Side-chain replacements in a minibinder against a Rhodococcus MerR-type protein

The target was an HTH merR-type domain-containing protein from Rhodococcus: MPRMPELWVNADEAARIVKRTPRTIRSWSTQRLINARNSPSGRQYEVSQLLAARDAARDRRQYGNWKPGPGRPPHPARPRIAELLAEGWSVLDIADHIGCTTSIVRTVQKELSHAD

The starting binder was a four-helix design of 94 residues: SLEELADLVNDLIWDIDYSGVRERFMLKRFWRFLEELGEFLDQMPENPEMDALLEEAEDTVEEAEEAAGEKPPEVSEAELDAKFDRAEAALAAQ

Predicted structure:
């Protein structure tokens, strides 16, 4: 199978191709997950390496399980929300007390109702 | 503060991951915010924790877009808009 020609793109194009922010493209370059080269129009990144970095990130998510990354802790307010729900606090009072949205409180409430 | 900003971003990620926000316009708004956050981080000393949080948020949006069209979110549009307003204001205050 013939090797595809190298295609080099700027950070904005790279970001669109792999659906990441330009900041994350720079972070990948700093981590040496992709190579960069300088050009008169700015830094450029090679498309096949961008796609490989995206595939590696996708593999990490799939490999880490059905939740956001294995190292991300649950929202720190979750245990306290559950306690206040058990004490009979309203969703609105809990959100106001903790300083979170009612959406997080309702999510915890729903999770507790499904814990049969 | 930078910690306050991180807390707001974590809160938004949590809402998307666990409440099932799938609406394309909300995901586009979050993405726009993440682009602005990235530009802000470019002007700051390197902060690996913020870089990891940014990438996690990007992953969250990608996963939510893949699941788009499943069912309406349990979170109201007005509630999400208010949360985005607070996050954007916190970023602008930096």
């Amino acid at each position: 199978m013939p090797r595809m020609p190298e295609l080099w793109v700027n950070a904005d194009e790279a970001a669109r191709i792999v659906k990441r922010t330009p900041r994350t493209i720079r972070s990948w370059s700093t981590q040496r997950l992709i190579n960069a080269r300088n050009s008169p129009s700015g830094r450029q990144y090679e498309v096949s390496q961008l796609l490989a970095a995206r595939d590696a990130a996708r593999d990490r998510r799939q490999y880490g399980n059905w939740k956001p990354g294995p190292g991300r802790p649950p929202h720190p307010a979750r245990p306290r929300i559950a306690e206040l729900l058990a004490e009979g606090w309203s969703v609105l009072d809990i959100a106001d007390h903790i300083g979170c949205t009612t959406s997080i409180v309702r999510t915890v409430q729903k999770e507790l109702s499904h814990a049969d | 503060s930078l910690e306050e900003l991180a807390d707001l971003v974590n809160d938004l990620i949590w809402d998307i991951d666990y409440s099932g926000v799938r609406e394309r316009f909300m995901l586009k708004r979050f993405w726009r915010f993440l682009e602005e956050l990235g530009e802000f981080l470019d002007q700051m000393p390197e902060n690996p924790e913020m870089d990891a949080l940014l990438e996690e948020a990007e992953d969250t949006v990608e996963e939510a877009e893949e699941a788009a069209g499943e069912k309406p979110p349990e979170v109201s549009e007005a509630e999400l808009d208010a949360k985005f307003d607070r996050a954007e204001a916190a970023l602008a205050a930096q």

The site was strongly basic. The binder's third helix lay along it, with Glu58 against target Arg20, Thr21 and Thr24, and neighbouring acidic residues paired with target Lys19, Arg20, Arg23, Arg58, Arg61 and Arg72. The binder's second helix added contacts with target Lys19 through Thr21, Arg23 and Arg26, while its first reached target Arg72 and His75.

All structures and outcomes here were computed, not measured, so every statement about binding is a prediction. Each candidate was compared with its parent, the best design up to that point.

E74K performed about the same as the starting design in silico. This binder loop position made no steady contact with the target as either glutamate or lysine, which may be why a charge reversal mattered so little, even though the pose shifted. The parent was kept.

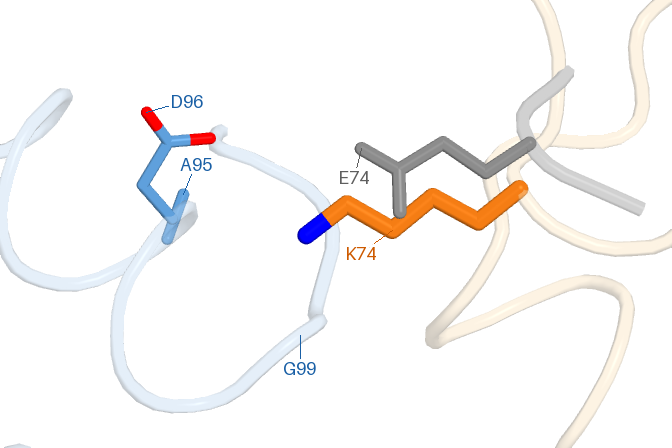
E74K near target Ala95, Asp96 and Gly99, with the old binder laid onto the new pose, the old side chain gray, the new one orange and target residues blue. Dashes in these pictures mark polar contacts in a single prediction; the text follows the consensus of the predictions, so the two can differ.

D11W/K83L outperformed the parent in silico. Neither original residue had a steady partner. In a shifted pose, Trp11 on the first helix hydrogen-bonded to target His75 and packed against it and Ala77, Ile98, Cys100 and Ile104, while Leu83 on the fourth only grazed target Gly99 and Thr101. An indole suits such a largely nonpolar patch, but the replacements were not tested separately. Both were carried forward.

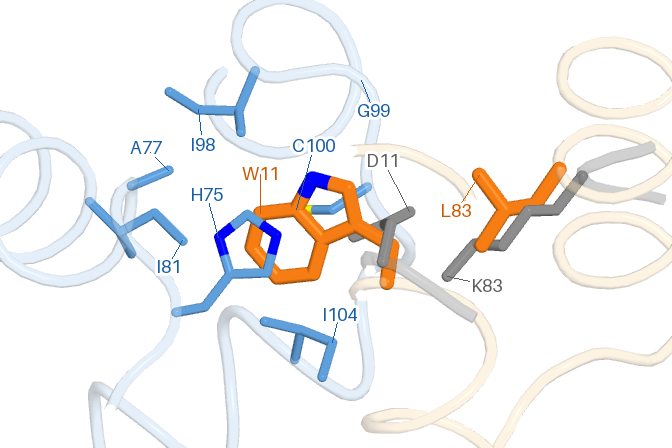
D11W/K83L with target His75, Ala77, Ile81, Ile98, Gly99, Cys100 and Ile104.

E79L underperformed badly in silico and was dropped. Glu79, on the binder's fourth helix, had rested against target Thr101 and Thr102 and hydrogen-bonded to the latter. With leucine, no reliable pose emerged. Its side chain cannot hydrogen-bond, so this arrangement may have depended on that polar contact.

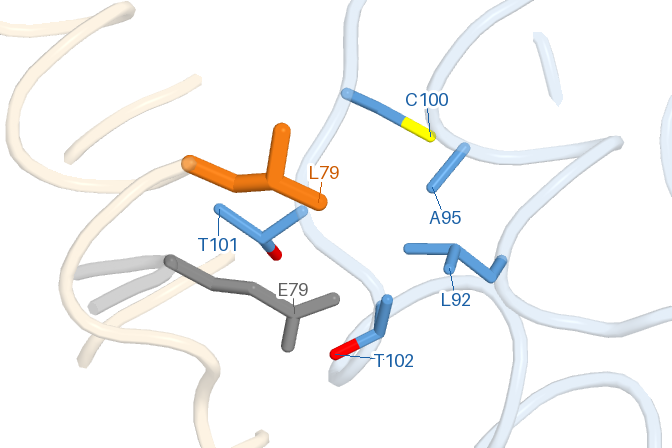
E79L beside target Leu92, Ala95, Cys100, Thr101 and Thr102.

D17W/E58L/R86N also fell far short of the parent in silico, and the complex could not be modelled with confidence. Binder Asp17 had only brushed target Arg61 and Arg72, and binder Arg86 had hydrogen-bonded to the backbone of target Gly99. Glu58 had much more to lose, with a salt bridge to target Arg20 and hydrogen bonds to Thr21 and Thr24. Leucine there was the likeliest culprit, though the three replacements shared one result.

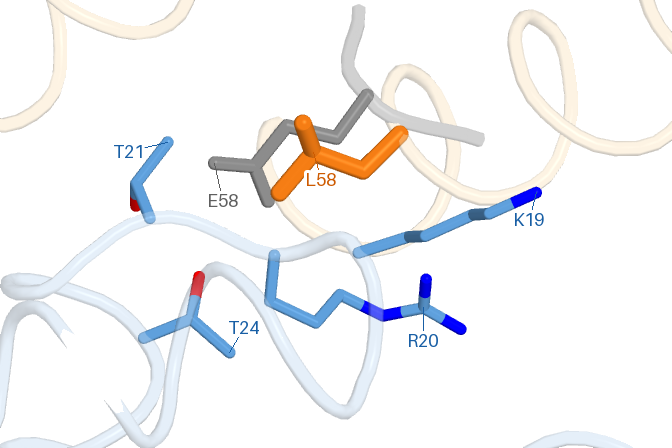
E58L among target Lys19, Arg20, Thr21 and Thr24.

With L54F/R86I, the candidate underperformed by a wide margin in silico and had no dependable pose. Leu54 on the third helix had packed against target Arg23, where a rigid phenyl ring might not fit. Isoleucine also removed the side chain that bonded to the target's Gly99 backbone. Either could have been responsible, and the parent stayed.

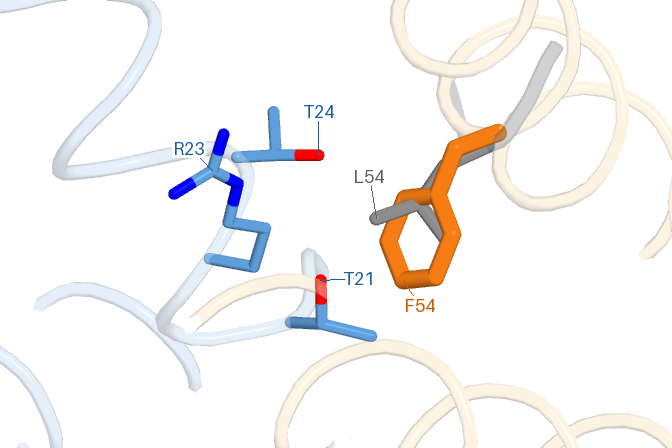
L54F near target Thr21, Arg23 and Thr24, with the variant laid onto the earlier pose.

W14V/D59G outperformed the parent in silico and replaced it. Binder Trp14 had packed against target Arg72, Pro74, His75, Arg78 and Ile104, whereas valine just reached Ser103 and Thr107. Gly59 gave up the aspartate's salt bridge to target Arg20 and most of its contact with Arg61, and binder Glu58 lost its own bridge to Arg20. These losses do not explain the gain. The pose shifted, so smaller side chains may have let the binder settle more favorably.

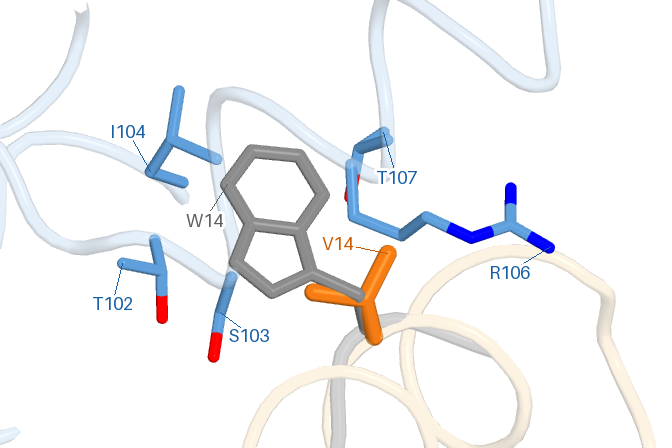
W14V near target Thr102, Ser103, Ile104, Arg106 and Thr107, with the old binder laid onto the new pose.

E46L/E62R underperformed heavily in silico. Binder loop position 46 merely traded a glancing contact with target Thr30 for one with Arg23. On the third helix, Glu62 had bridged target Arg20 and Arg58, while arginine instead lay against Lys19 and bonded to its backbone. In the shifted pose, binder Glu55 and Glu58 gained polar contacts with target Arg20, but the pair was still rejected, probably because it put a positive charge where a negative one had been well matched.

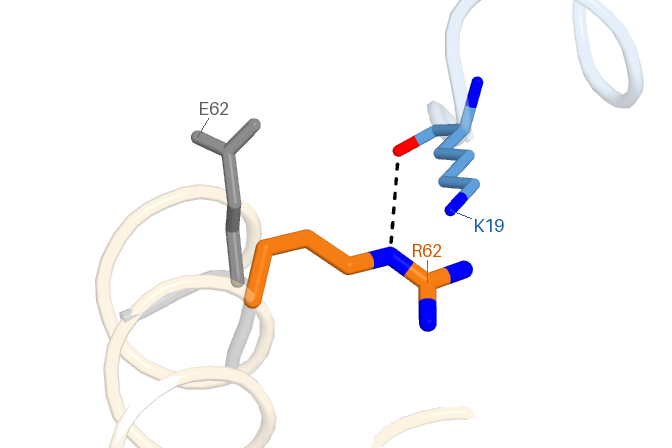
E62R beside target Lys19, with the old binder laid onto the new pose.

E56Y, a single replacement on the third helix, outperformed the parent in silico. The glutamate had offered only a backbone hydrogen bond with target Arg61. Tyrosine kept that bond and packed against target Arg61, Trp66 and Pro68, all good partners for an aromatic ring. As the pose shifted, binder Asn10 and Ile13 also met target Pro68, and Asn10 bonded to the Gly69 backbone. The ring appeared to draw this target loop into the interface, and it was carried forward.

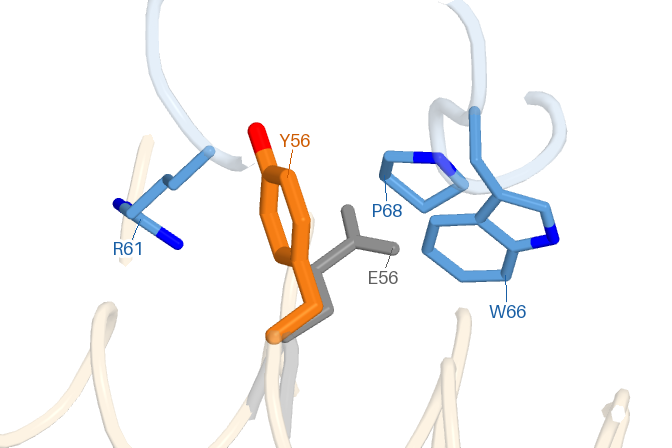
E56Y with target Arg61, Trp66 and Pro68, the old binder laid onto the new pose.

A78V/L80K underperformed in silico and was set aside. Neither fourth-helix position touched the target steadily, before or after. The pose nevertheless moved, and binder Ala52 lost its packing on target Trp66, suggesting an indirect effect through the binder's own helix packing.

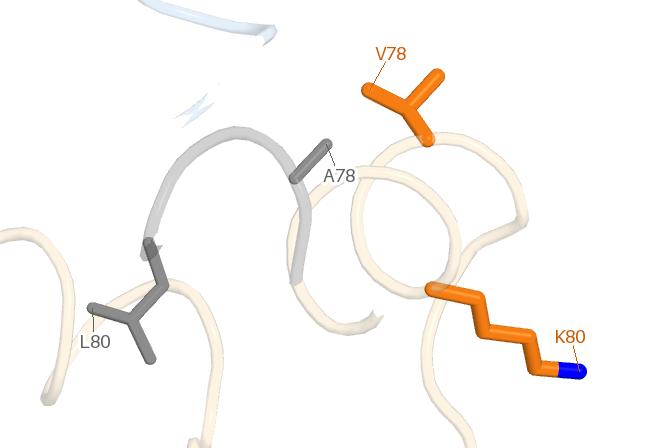
A78V/L80K, with the old binder laid onto the new pose and no target residue close enough to draw.

E77S was level with the parent in silico. On the fourth helix, serine made light contact with target Ser103 where glutamate had no steady partner, and binder Glu79 gained packing on target Ile104. These peripheral additions apparently counted for little, and the parent was retained.

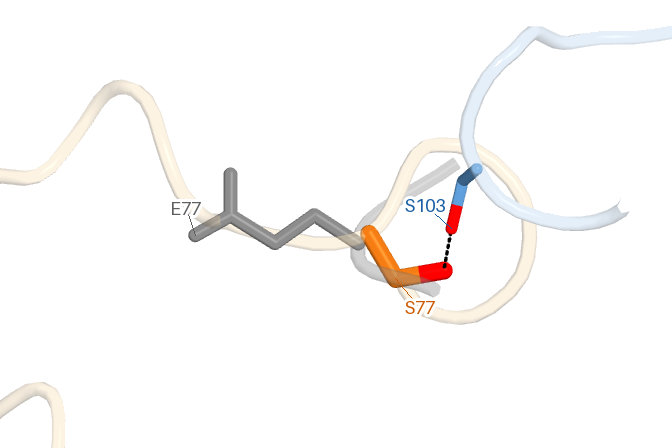
E77S near target Ser103, with the old binder laid onto the new pose.

The candidate L34F/E49Q/L53I underperformed in silico. Binder position 34 still only skimmed target Thr21, and Ile53 packed on target Trp66 as leucine had, now joined by binder Ile13. The clearest loss was the hydrogen bond from binder Glu49 to Trp66, which glutamine did not reproduce. A neutral amide is a weaker acceptor than a carboxylate, though that replacement was not isolated. None was kept.

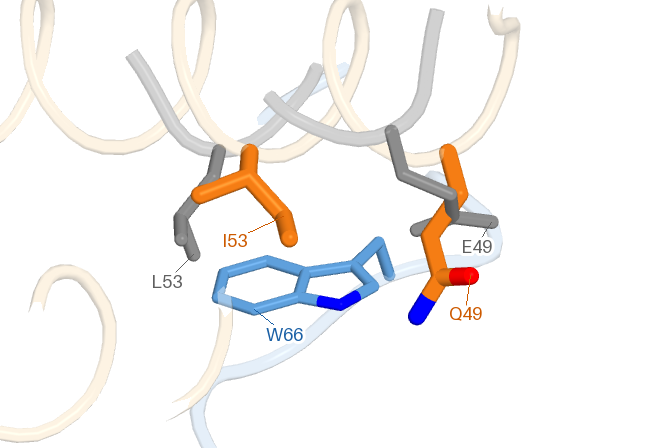
L53I and E49Q beside target Trp66.

E55D/L83F likewise underperformed the parent in silico. Binder Asp55 kept the glutamate's hydrogen bond to target Trp28 and salt bridge to Arg60, adding contacts with Arg20 and Thr24 but losing Ala57. Phe83 grazed target Arg72. Elsewhere, binder Glu62 gained packing on target Lys19, while binder Glu58 and Glu63 lost theirs on target Thr24 and Arg61. The shorter acid may have pulled its neighbours out of place, but the contacts gave no clear verdict.

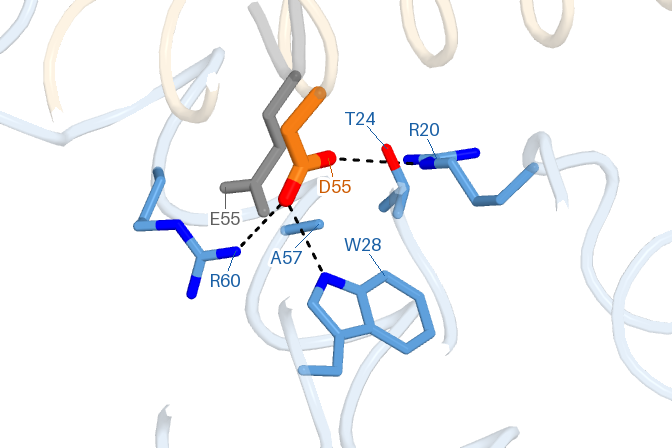
E55D among target Arg20, Thr24, Trp28, Ala57 and Arg60.

T60V/E65H/A68P outperformed the parent in silico, and all three were carried forward. Binder Val60 only brushed target Arg61, to which threonine had hydrogen-bonded, and Tyr56 lost its backbone bond to the same arginine. His65 gave up the glutamate's salt bridge with target Lys19, and binder loop position 68 remained without a steady contact. The contacts do not account for the improvement, although proline may have stiffened the loop following the third helix.

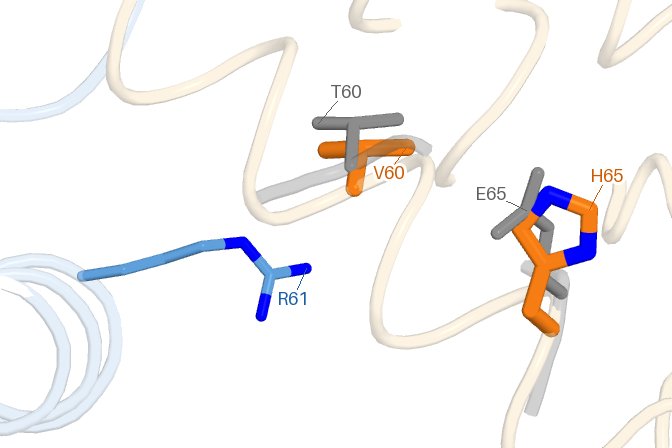
T60V and E65H with target Arg61, the old binder laid onto the new pose.

D17E/K71P made no appreciable difference in silico and was not adopted. The longer acid on the first helix preserved the salt bridge to target Arg61, and binder loop position 71 stayed clear of the target as either residue.

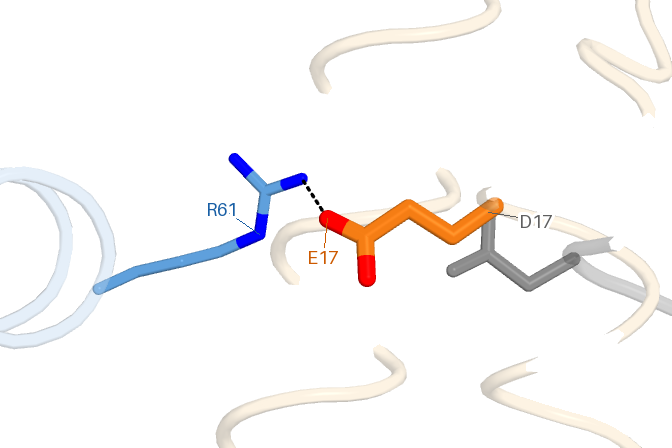
D17E beside target Arg61.

N10Y/E58W underperformed severely in silico, leaving no trustworthy pose. Binder Asn10 had packed on target Pro68 and Gly69 and bonded to the backbone of Gly69 and Pro70, while Glu58 had been hydrogen-bonded to target Thr21 and Thr24. Both compact polar groups gave way to large rings, which probably could not reproduce those close contacts. The damage could not be apportioned between them.

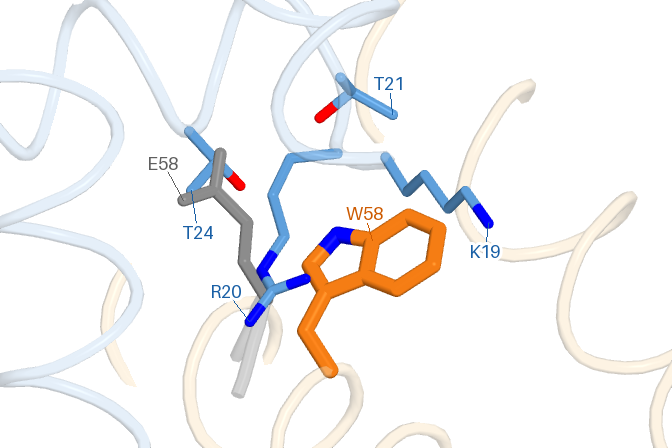
E58W among target Lys19, Arg20, Thr21 and Thr24.

For V14L/V60E, the result was underperformance in silico. In this parent Val14 packed on target Gly71, but leucine only touched Arg72 lightly. The pose shifted, and binder Asn10 lost its hold on target Gly69 and Pro70. Glu60 gained a salt bridge to target Arg61, evidently without compensating. Together with the earlier removal of tryptophan, this suggested that position 14 suited a small side chain, although it was never varied alone. Both valines stayed.

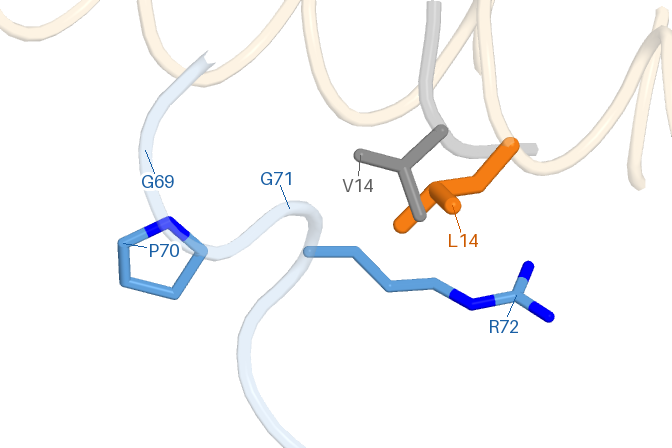
V14L against target Gly69, Pro70, Gly71 and Arg72.

D17E on its own matched the parent in silico. The salt bridge to target Arg61 again survived, suggesting that the flexible arginine could accommodate either length of acid. Aspartate was retained.

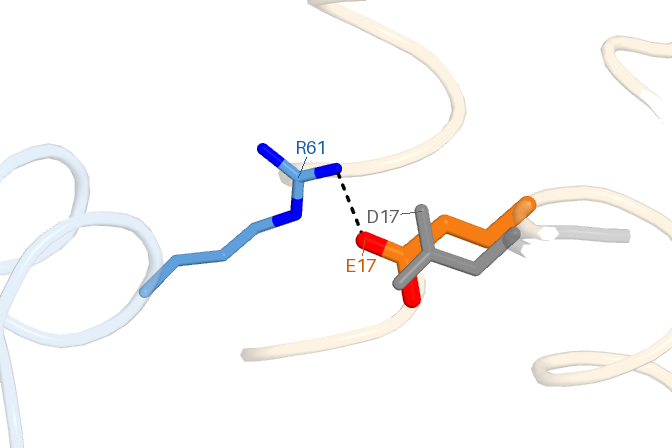
D17E alone, next to target Arg61.

E58H greatly underperformed in silico and was rejected. Histidine still packed on target Arg20, Thr21 and Thr24 and hydrogen-bonded to both threonines, and binder Asp42 gained packing on target Arg23. Missing were the bond to the Thr21 backbone and the negative charge. Leucine and tryptophan also lacked a carboxylate, so all three results fit a need for one at this spot, and here the replacement was isolated.

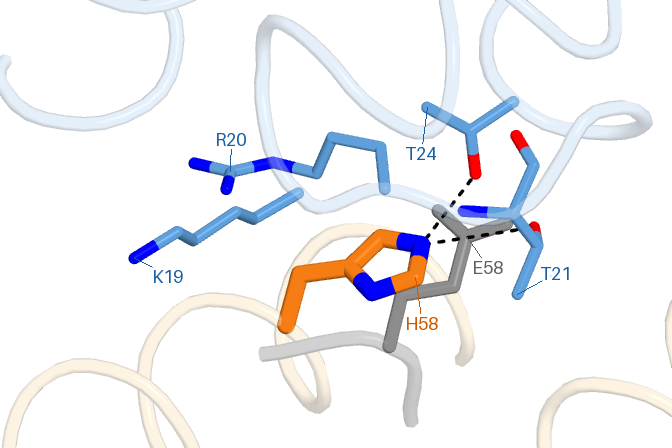
E58H among target Lys19, Arg20, Thr21 and Thr24.

The best design overall combined D11W/W14V/E56Y/D59G/T60V/E65H/A68P/K83L. It far outperformed the starting binder in silico and had a confidently predicted interface: SLEELADLVNWLIVDIDYSGVRERFMLKRFWRFLEELGEFLDQMPENPEMDALLEYAEGVVEEAHEAPGEKPPEVSEAELDALFDRAEAALAAQ

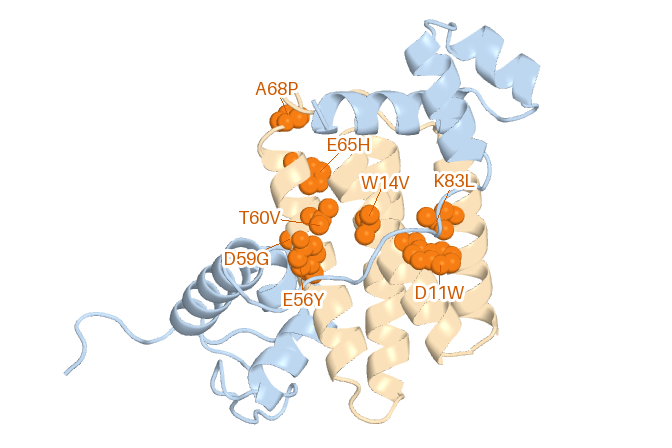
The whole final complex, with the target pale blue, the binder pale orange and side chains that differ from the start as orange spheres.

Against this target, the predictions favored an acidic third helix. The clearest preference was for binder Glu58, hydrogen-bonded to target Thr21 and Thr24. Around it, Glu62 paired with target Arg20 and Arg58, Glu55 with Trp28 and Arg60, and Asp51 with Arg23. From the other helices, Asp42 met target Arg23 and Arg26, Asp15 met Arg72, and either acid at position 17 met Arg61. Binder Trp31, Leu41 and Leu54 supplied nonpolar packing along the target's Lys19 to Arg23 stretch.

The target loop from Trp66 to Pro73 favored close packing. Binder Tyr56 lay against Trp66 and Pro68, with Ala52 and Leu53 also on Trp66, while Asn10 bonded to the loop's backbone and Val14 sat on Gly71. Binder Trp11, having left the patch it first occupied, ended against target Gly71 through Pro73.

The predictions argued most firmly against replacing Glu58, and against leucine at 79 in the pose where it was tried. On evidence from combined replacements, they also disfavored a positive charge at 62 and extra bulk at 10, 14 or 54. More salt bridges were not automatically better, since designs lacking those at binder positions 59 and 65 advanced and one adding a bridge at 60 did not.